# Mutations in a minibinder against a DJ-1/PfpI domain-containing protein

Target sequence: MIVINKSLLLILPAENFNETEYLTVKHILEISGFKLFIASDAHSLCTGKNGLKVRADVSFFNMNENNFAGIIFIGGSGVKNYWGNQNLYKIAKRFCEKKKLVSAICSAPVILAKAGLLEGKDATCYPEDRKELEKCGINYKDQSVVIQKNIITARDSSSSRDFANAIVNFYAK

Starting binder sequence: DERRELLEEFKKSFKKMSPEELEELMEVFLDLYASMDSKDEEENKFFEELMDILVKAYNEKERKNQ

Modelled complex:
């Protein structure tokens, strides 16, 4: 395995994040040599849908975006509370403008859609959220992972391994 | 239906394990899953269901141990 020396920002909702998505993405990226930093608005402790506690390293409100090669939005029902979050739109836009990785799984791709990053492009999300993408002019694809240059979207928690591997491959060669 | 029976067997086994054993098992399952090159959606869904059961068991043990 090629060692990748890059830091990535992993976004968790404070409540009800999807643990399978989190654990799978974290594990695969860490064994691939990435350093992961967890960001949330919780400031200290995030709780998954089944009770897993994860401590946030940084806050959305005072992080230095230049330190990170990309951003990963983890899903779960708690992400819906962030669908209208203007700060997350701005962060996602800045990473995209710098041609850095912008990625989201499950219900989190709706954030990228509402930020205006995917209009007229192919993307996926949790199937029950499909109409949220289509309202933003996105061509919804019922696929495990969809890649549009530096933007990677994934459908659901069963896509977690494919999602993580797509992120690794983005930085390979 | 064999998948459902296997998941129930895992669920019973997890209830007998300590939080430390469950944490180690999470690492083992994640390593195994990461090393597999499978595009079978049924296998990916099975892994998701297994992880949900395991995380639940872990957190129930941690809550009781305080």
């Amino acid at each position: 395995m090629i060692v990748i020396n890059k830091s990535l920002l992993l976004i968790l909702p404070a409540e009800n994040f999807n643990e399978t998505e989190y654990l799978t993405v974290k594990h695969i990226l860490e064994i691939s040599g990435f350093k992961l930093f967890i960001a949330s608005d919780a400031h200290s402790l995030c709780t998954g849908k089944n009770g897993l506690k994860v401590r946030a390293d940084v806050s959305f409100f005072n992080m230095n975006e230049n330190n990170f090669a990309g951003i990963i939005f983890i899903g779960g029902s708690g992400v819906k509370n962030y669908w209208g979050n203007q700060n997350l739109y701005k962060i996602a836009k800045r990473f995209c403008e710098k041609k850095k990785l912008v990625s989201a799984i499950c219900s989190a791709p709706v954030i990228l859609a509402k930020a205006g990053l995917l209009e007229g492009k192919d993307a996926t999300c949790y199937p029950e959220d499909r109409k949220e993408l289509e309202k933003c002019g996105i061509n919804y694809k019922d696929q495990s992972v969809v890649i549009q240059k530096n933007i990677i979207t994934a459908r659901d928690s069963s896509s977690s391994r494919d999602f993580a591997n797509a992120i690794v491959n983005f930085y390979a060669k | 239906d064999e998948r459902r029976e296997l998941l129930e067997e895992f669920k019973k086994s997890f209830k007998k394990m300590s939080p430390e054993e469950l944490e180690e098992l999470m690492e083992v399952f994640l390593d195994l899953y990461a090393s597999m090159d499978s595009k079978d959606e049924e296998e990916n869904k099975f892994f998701e269901e297994l992880m949900d059961i395991l995380v639940k068991a872990y957190n129930e043990k941690e809550r009781k141990n305080q």

The target was a DJ-1/PfpI domain-containing protein from the Bacteroidota/Chlorobiota group. Helix 2 of the 66-residue binder lay against target Leu23, Thr24, His27 and Ile28 and, together with the following loop, met target Arg161. Helix 3 ran from target Arg155, Ser157 and Ser158 past Glu19 to the target's Lys49–Leu52 segment.

All structures and changes in binding described here were predicted, not measured. Each design was made from, and compared with, the best design up to that point, called the template. Mutations always refer to the binder.

Design 1. Tyr33Trp enlarged a helix 2 residue that rested on target Thr24 and Arg161 and made a backbone hydrogen bond to the latter. Computed binding went up, and this design became the template. Trp33 kept those contacts, reached target Thr20 and hydrogen-bonded to Thr24. The indole, with its broad face and NH donor, probably suited this partly polar surface.

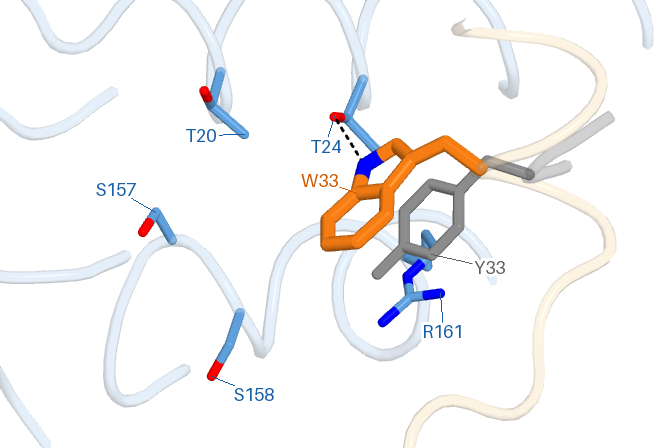
Tyr33Trp near target Thr20, Thr24 and Arg161, with the old side chain gray, the new one orange and target residues blue. Each close-up shows one of several predicted models, with close polar atoms joined by dashes; the text goes by what most predictions agree on, which may be fewer bonds.

Design 2. Asp31Glu lengthened a helix 2 side chain that hydrogen-bonded to target His27. Predicted binding was essentially unchanged, and the template stayed. Glu31 only grazed the histidine, suggesting that the hydrogen bond contributed little.

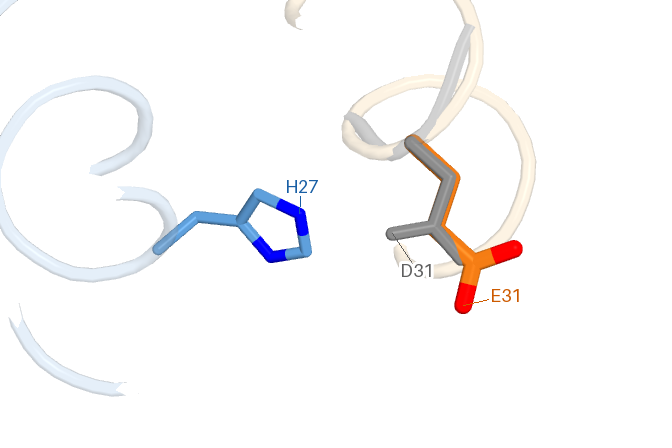
Asp31Glu beside target His27.

Design 3. Leu30Tyr replaced a helix 2 leucine seated against target Leu23 and His27. The result was a large predicted loss, and Leu30 was retained. The variant could not be placed reliably on the target, so its contacts were unknown. A longer, rigid ring with a polar tip may not have fitted the space that leucine filled.

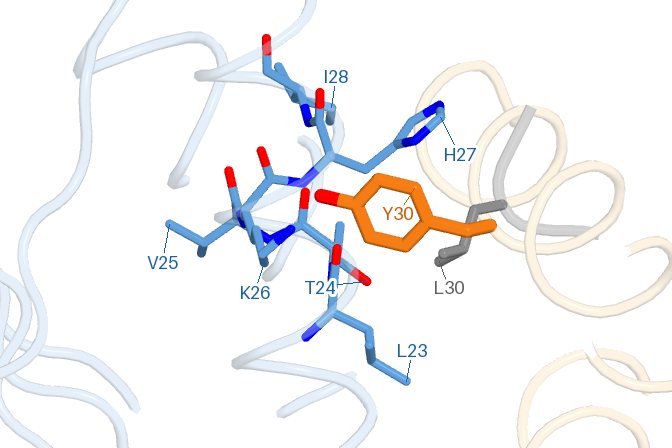
Leu30Tyr laid onto the template's pose, with target Leu23 through Ile28.

Design 4. Ser38Glu + Glu48Thr + Asp52Ser altered the loop and helix 3. In the template, Ser38 hydrogen-bonded to target Asp162, while Glu48 hydrogen-bonded to target Ser157 and touched Ser158. Asp52 formed a salt bridge with target Lys49 and a hydrogen bond with Asn50, close to the like charge of Glu19. The modelled interaction became much weaker, and the mutations were dropped. The binder sat differently, with Thr48 against target Asn50 and Leu52 and the other new residues hardly engaged. Losing several polar contacts together may have released the original arrangement.

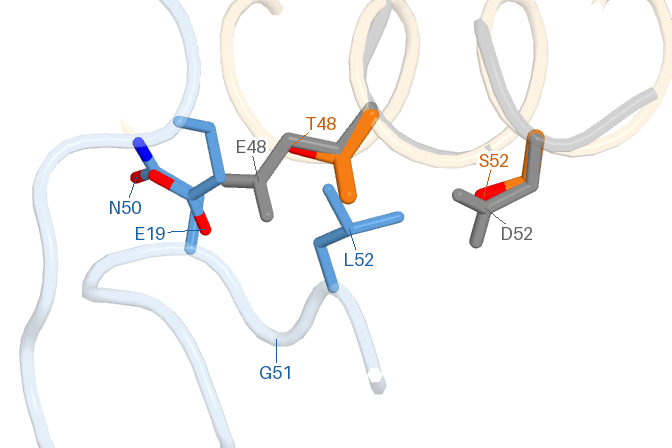
Glu48Thr + Asp52Ser near target Glu19, Asn50 and Leu52, with the old binder laid onto the new pose.

Design 5. Asn59Val changed a helix 3 residue that hydrogen-bonded to the backbone of target Asn50 and Gly51. It was predicted to boost binding greatly and was carried forward. Val59 lay against target Asn50, Gly51 and Leu52, where nonpolar contact was plausibly worth more than hydrogen bonds that water could also supply. Elsewhere, Leu30 reached target Thr24, Glu41 regained a salt bridge with target Arg155, and Ser38 exchanged target Asp162 for a backbone hydrogen bond to Arg161. Trp33 lost the contacts it had added in design 1.

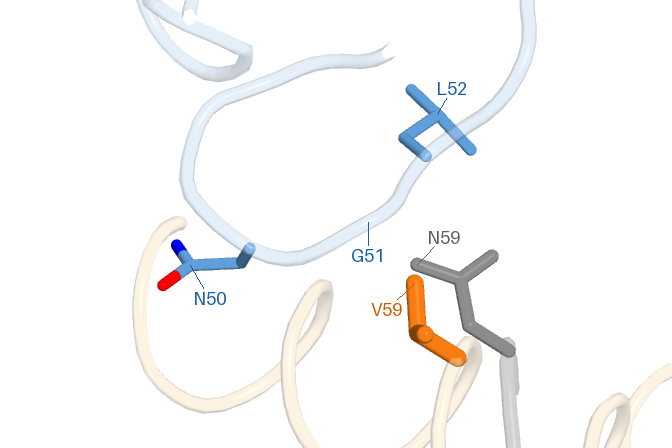
Asn59Val with target Asn50, Gly51 and Leu52.

Design 6. Asp52Asn neutralized the helix 3 residue that paired with target Lys49 and hydrogen-bonded to Asn50. Computed binding held about level, and the mutation was not adopted. Asn52 kept the hydrogen bond without the salt bridge, implying that the charge brought little net benefit.

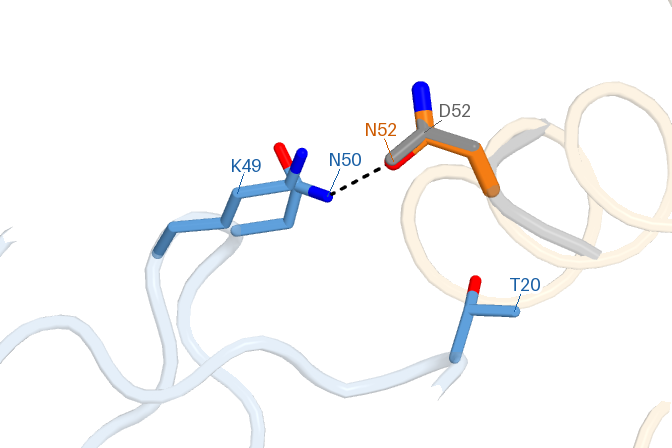
Asp52Asn with target Thr20, Lys49 and Asn50.

Design 7. Asp37Glu extended a loop residue at the fringe of target Arg161. No appreciable change in binding was predicted, and Asp37 remained. Glu37 was just as peripheral, apparently too poorly placed to pair with the arginine despite its added length.

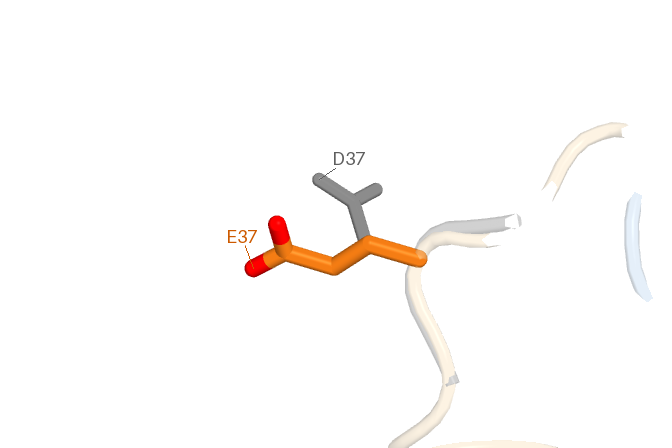
Asp37Glu, with no target residue near enough to be drawn.

Design 8. Asp31His + Glu41Tyr + Asp52His replaced three acidic residues, whose target partners were His27, Arg155, and Lys49 with Asn50, respectively. Computed binding went down sharply, and the template was kept. His31 and Tyr41 made only glancing contact, while His52 still hydrogen-bonded to target Asn50. Both salt bridges were gone, Met51 left target Leu23, and Glu48 gained contact with target Thr20. Removing so much negative charge opposite basic residues, or adding bulky rings, could have been responsible, but no single mutation was isolated.

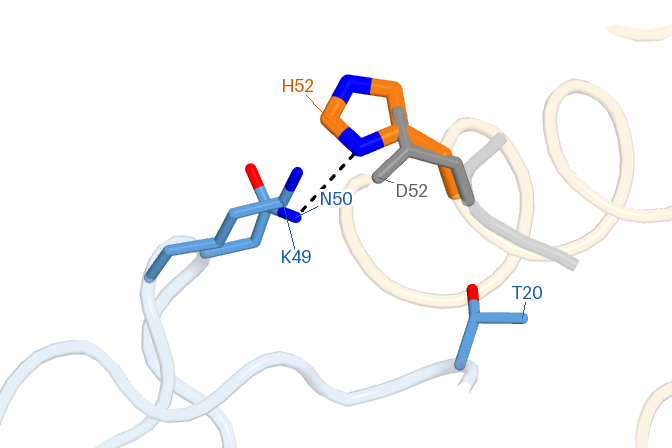
Asp52His with target Thr20, Lys49 and Asn50.

Design 9. Trp33Tyr + Glu48Pro + Val55Ile reverted the residue on target Thr24 and Arg161 and changed two in helix 3, Glu48 on target Ser157 and Ser158 and Val55 on target Glu19. The combination was predicted to destabilize the complex severely and was discarded. The binder shifted, bringing Tyr33 to target Thr20 and Asn50, Pro48 to target Glu19 and Leu52, and Ile55 to target Leu23, Lys26 and His27. Proline lacks the backbone NH needed within a helix and was a likely cause, although the other mutations may have contributed.

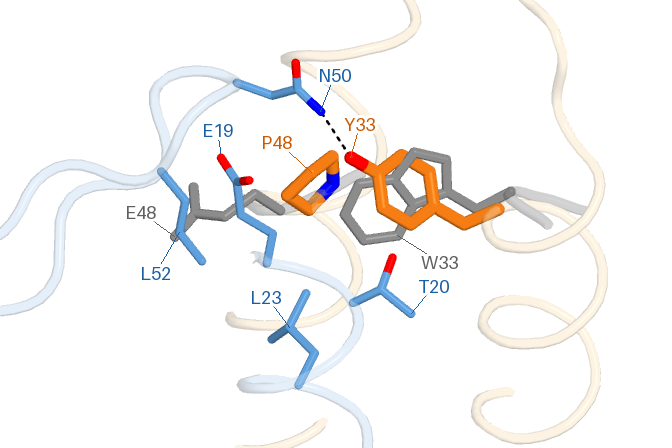
Trp33Tyr + Glu48Pro near target Glu19, Thr20, Asn50 and Leu52, with the old binder laid onto the new pose.

Design 10. Lys39Pro + Val55Thr + Lys61Gln changed the valine on target Glu19 and two lysines, in the loop and helix 3, that had no lasting target contact. The modelled interaction got stronger, and all three mutations entered the template. Pro39 rested on target Arg161, Thr55 stayed on target Glu19, and Gln61 remained free. Ala34 gained a backbone hydrogen bond to target Arg161 as Ser38 and Asn44 lost theirs, and Val59 drew away from target Asn50. Proline may have stiffened the loop, and threonine may have better suited a charged neighbor, but their effects were not separated.

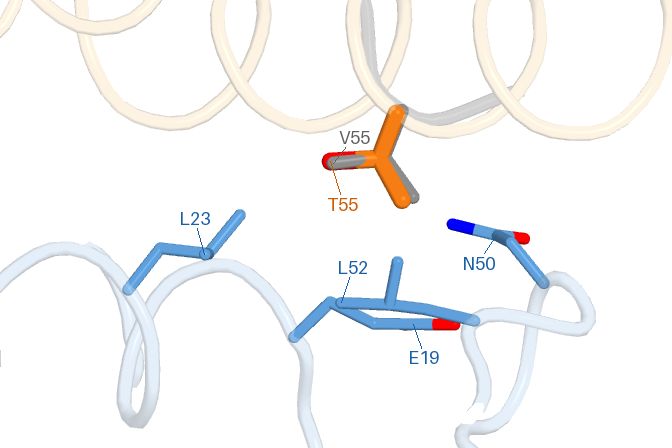
Val55Thr with target Glu19, Leu23, Asn50 and Leu52.

Design 11. Glu27Asp + Asn44Phe + Tyr58Val altered a helix 2 residue that skimmed target His27 and two helix 3 residues lying on target Ser158 and Leu52, respectively. Predicted binding fell steeply, and none was kept. No dependable bound arrangement emerged, so contacts could not explain the loss. Crowding by Phe44 and removal of the Tyr58 ring were both possible causes.

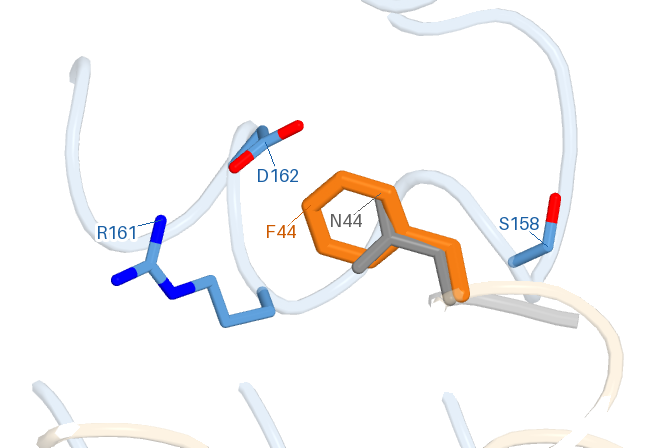
Asn44Phe laid onto the template's pose, with target Ser158, Arg161 and Asp162.

Design 12. Leu32Ile + Asn44Asp + Glu48Ala changed a helix 2 residue outside the interface, the asparagine on target Ser158, and the glutamate hydrogen-bonded to target Ser157. The modelled interaction was about as strong as before, leaving the template in place. Asp44 still touched target Ser158, though near the like charge of Asp162, and Ala48 touched both serines without a hydrogen bond. Asp52 approached target Glu19 and gained a backbone hydrogen bond to Thr20. Small gains and losses may have cancelled.

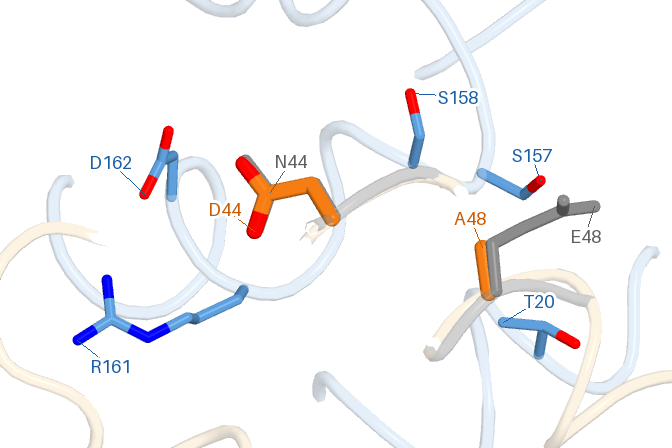
Asn44Asp + Glu48Ala with target Ser157, Ser158 and Asp162.

Design 13. Glu48Ala alone shortened the residue lying across target Ser157 and Ser158. There was neither a predicted gain nor a loss, and Glu48 stayed. Ala48 again touched both serines while giving up the hydrogen bond, and Asp52 shifted as in design 12. A small, helix-favoring side chain thus seemed sufficient here.

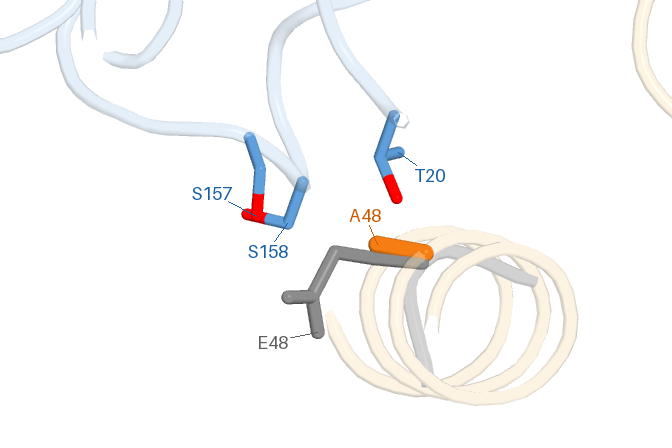
Glu48Ala with target Thr20, Ser157 and Ser158.

Design 14. Asp52Asn was repeated on the newer template, where Asp52 still engaged target Lys49 and Asn50. Computed binding scarcely moved, and the template was unchanged. Only the hydrogen bond to target Asn50 survived. Attraction to target Lys49 may have been offset by the cost of holding a negative charge near target Glu19.

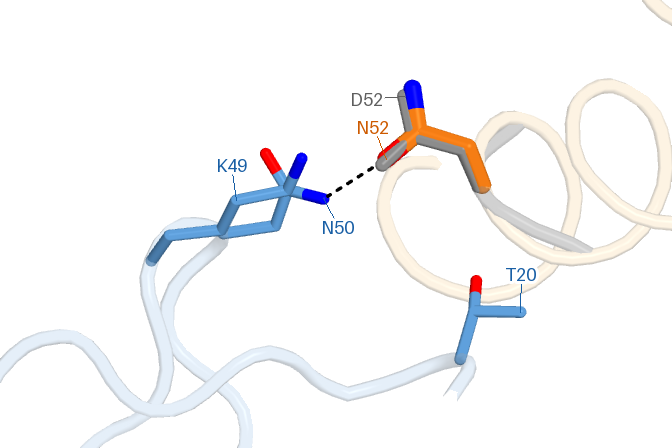
Asp52Asn beside target Thr20, Lys49 and Asn50.

Design 15. Ser38Lys put a positive charge at a loop position that by then had no persistent target contact. The mutation was predicted to leave binding much the same and was not retained. Lys38 also found no partner, which probably explained the tolerance.

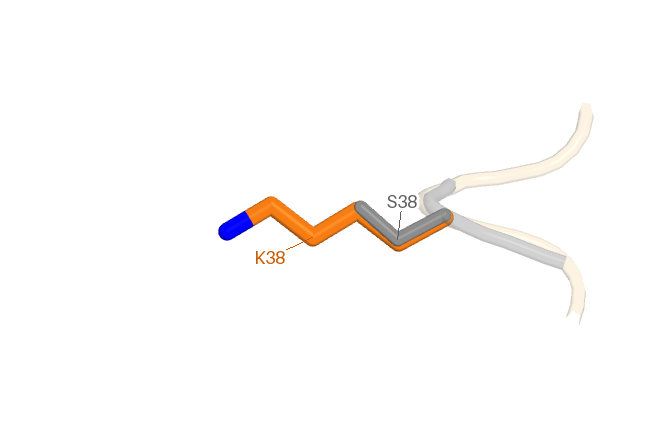
Ser38Lys, with no target residue close enough to be shown.

Design 16. Met51Ile placed a branched side chain where helix 3 met target Thr20 and Leu23. Modelled binding remained comparable, and Met51 was kept. Ile51 reached only target Thr20, but binder Met26 made contact with target Leu23, perhaps compensating. Asp52 also came close to target Glu19.

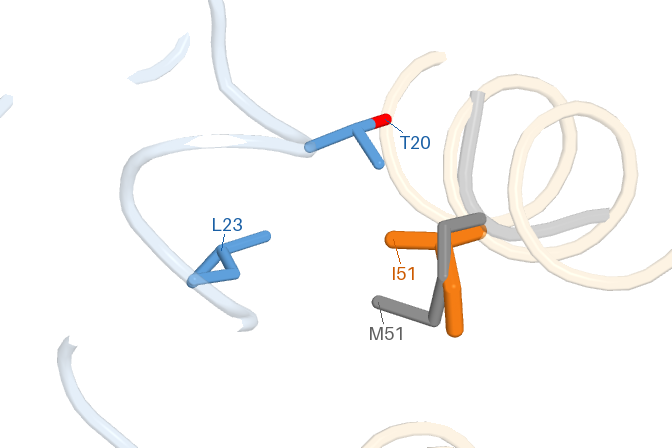
Met51Ile with target Thr20 and Leu23.

The best design overall was design 10, carrying Tyr33Trp + Lys39Pro + Val55Thr + Asn59Val + Lys61Gln. It showed a large predicted gain over the starting binder, and its interface was modelled with confidence.

Final binder sequence: DERRELLEEFKKSFKKMSPEELEELMEVFLDLWASMDSPDEEENKFFEELMDILTKAYVEQERKNQ

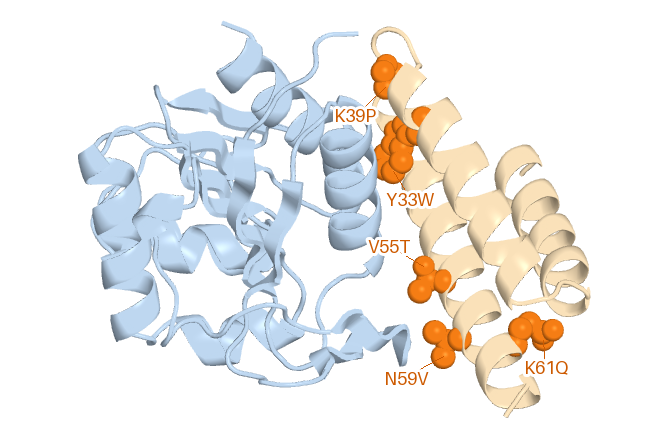
The final complex, with the target pale blue, the binder pale orange and side chains that differ from the start as orange spheres.

The predictions favored well-fitted nonpolar contact at several binder positions: valine at 59 against target Gly51 and Leu52, tryptophan at 33 against target Thr24 and Arg161, and leucine at 30 against target Leu23, Thr24 and His27. Target Arg161 was further held by backbone hydrogen bonds from binder residues 33, 34 and 36. Proline at 39 beside that arginine and threonine at 55 beside target Glu19 were favored only as part of a set with Gln61.

Individual polar contacts appeared less important. Binder position 31 accepted glutamate, 48 accepted alanine and 52 accepted asparagine, while nonpolar position 51 accepted isoleucine. The predictions disfavored tyrosine at 30 and the simultaneous removal of several acidic contacts. They also disfavored combinations that put proline within helix 3, or that enlarged position 44 while stripping the ring from 58, although the individual causes remained unresolved.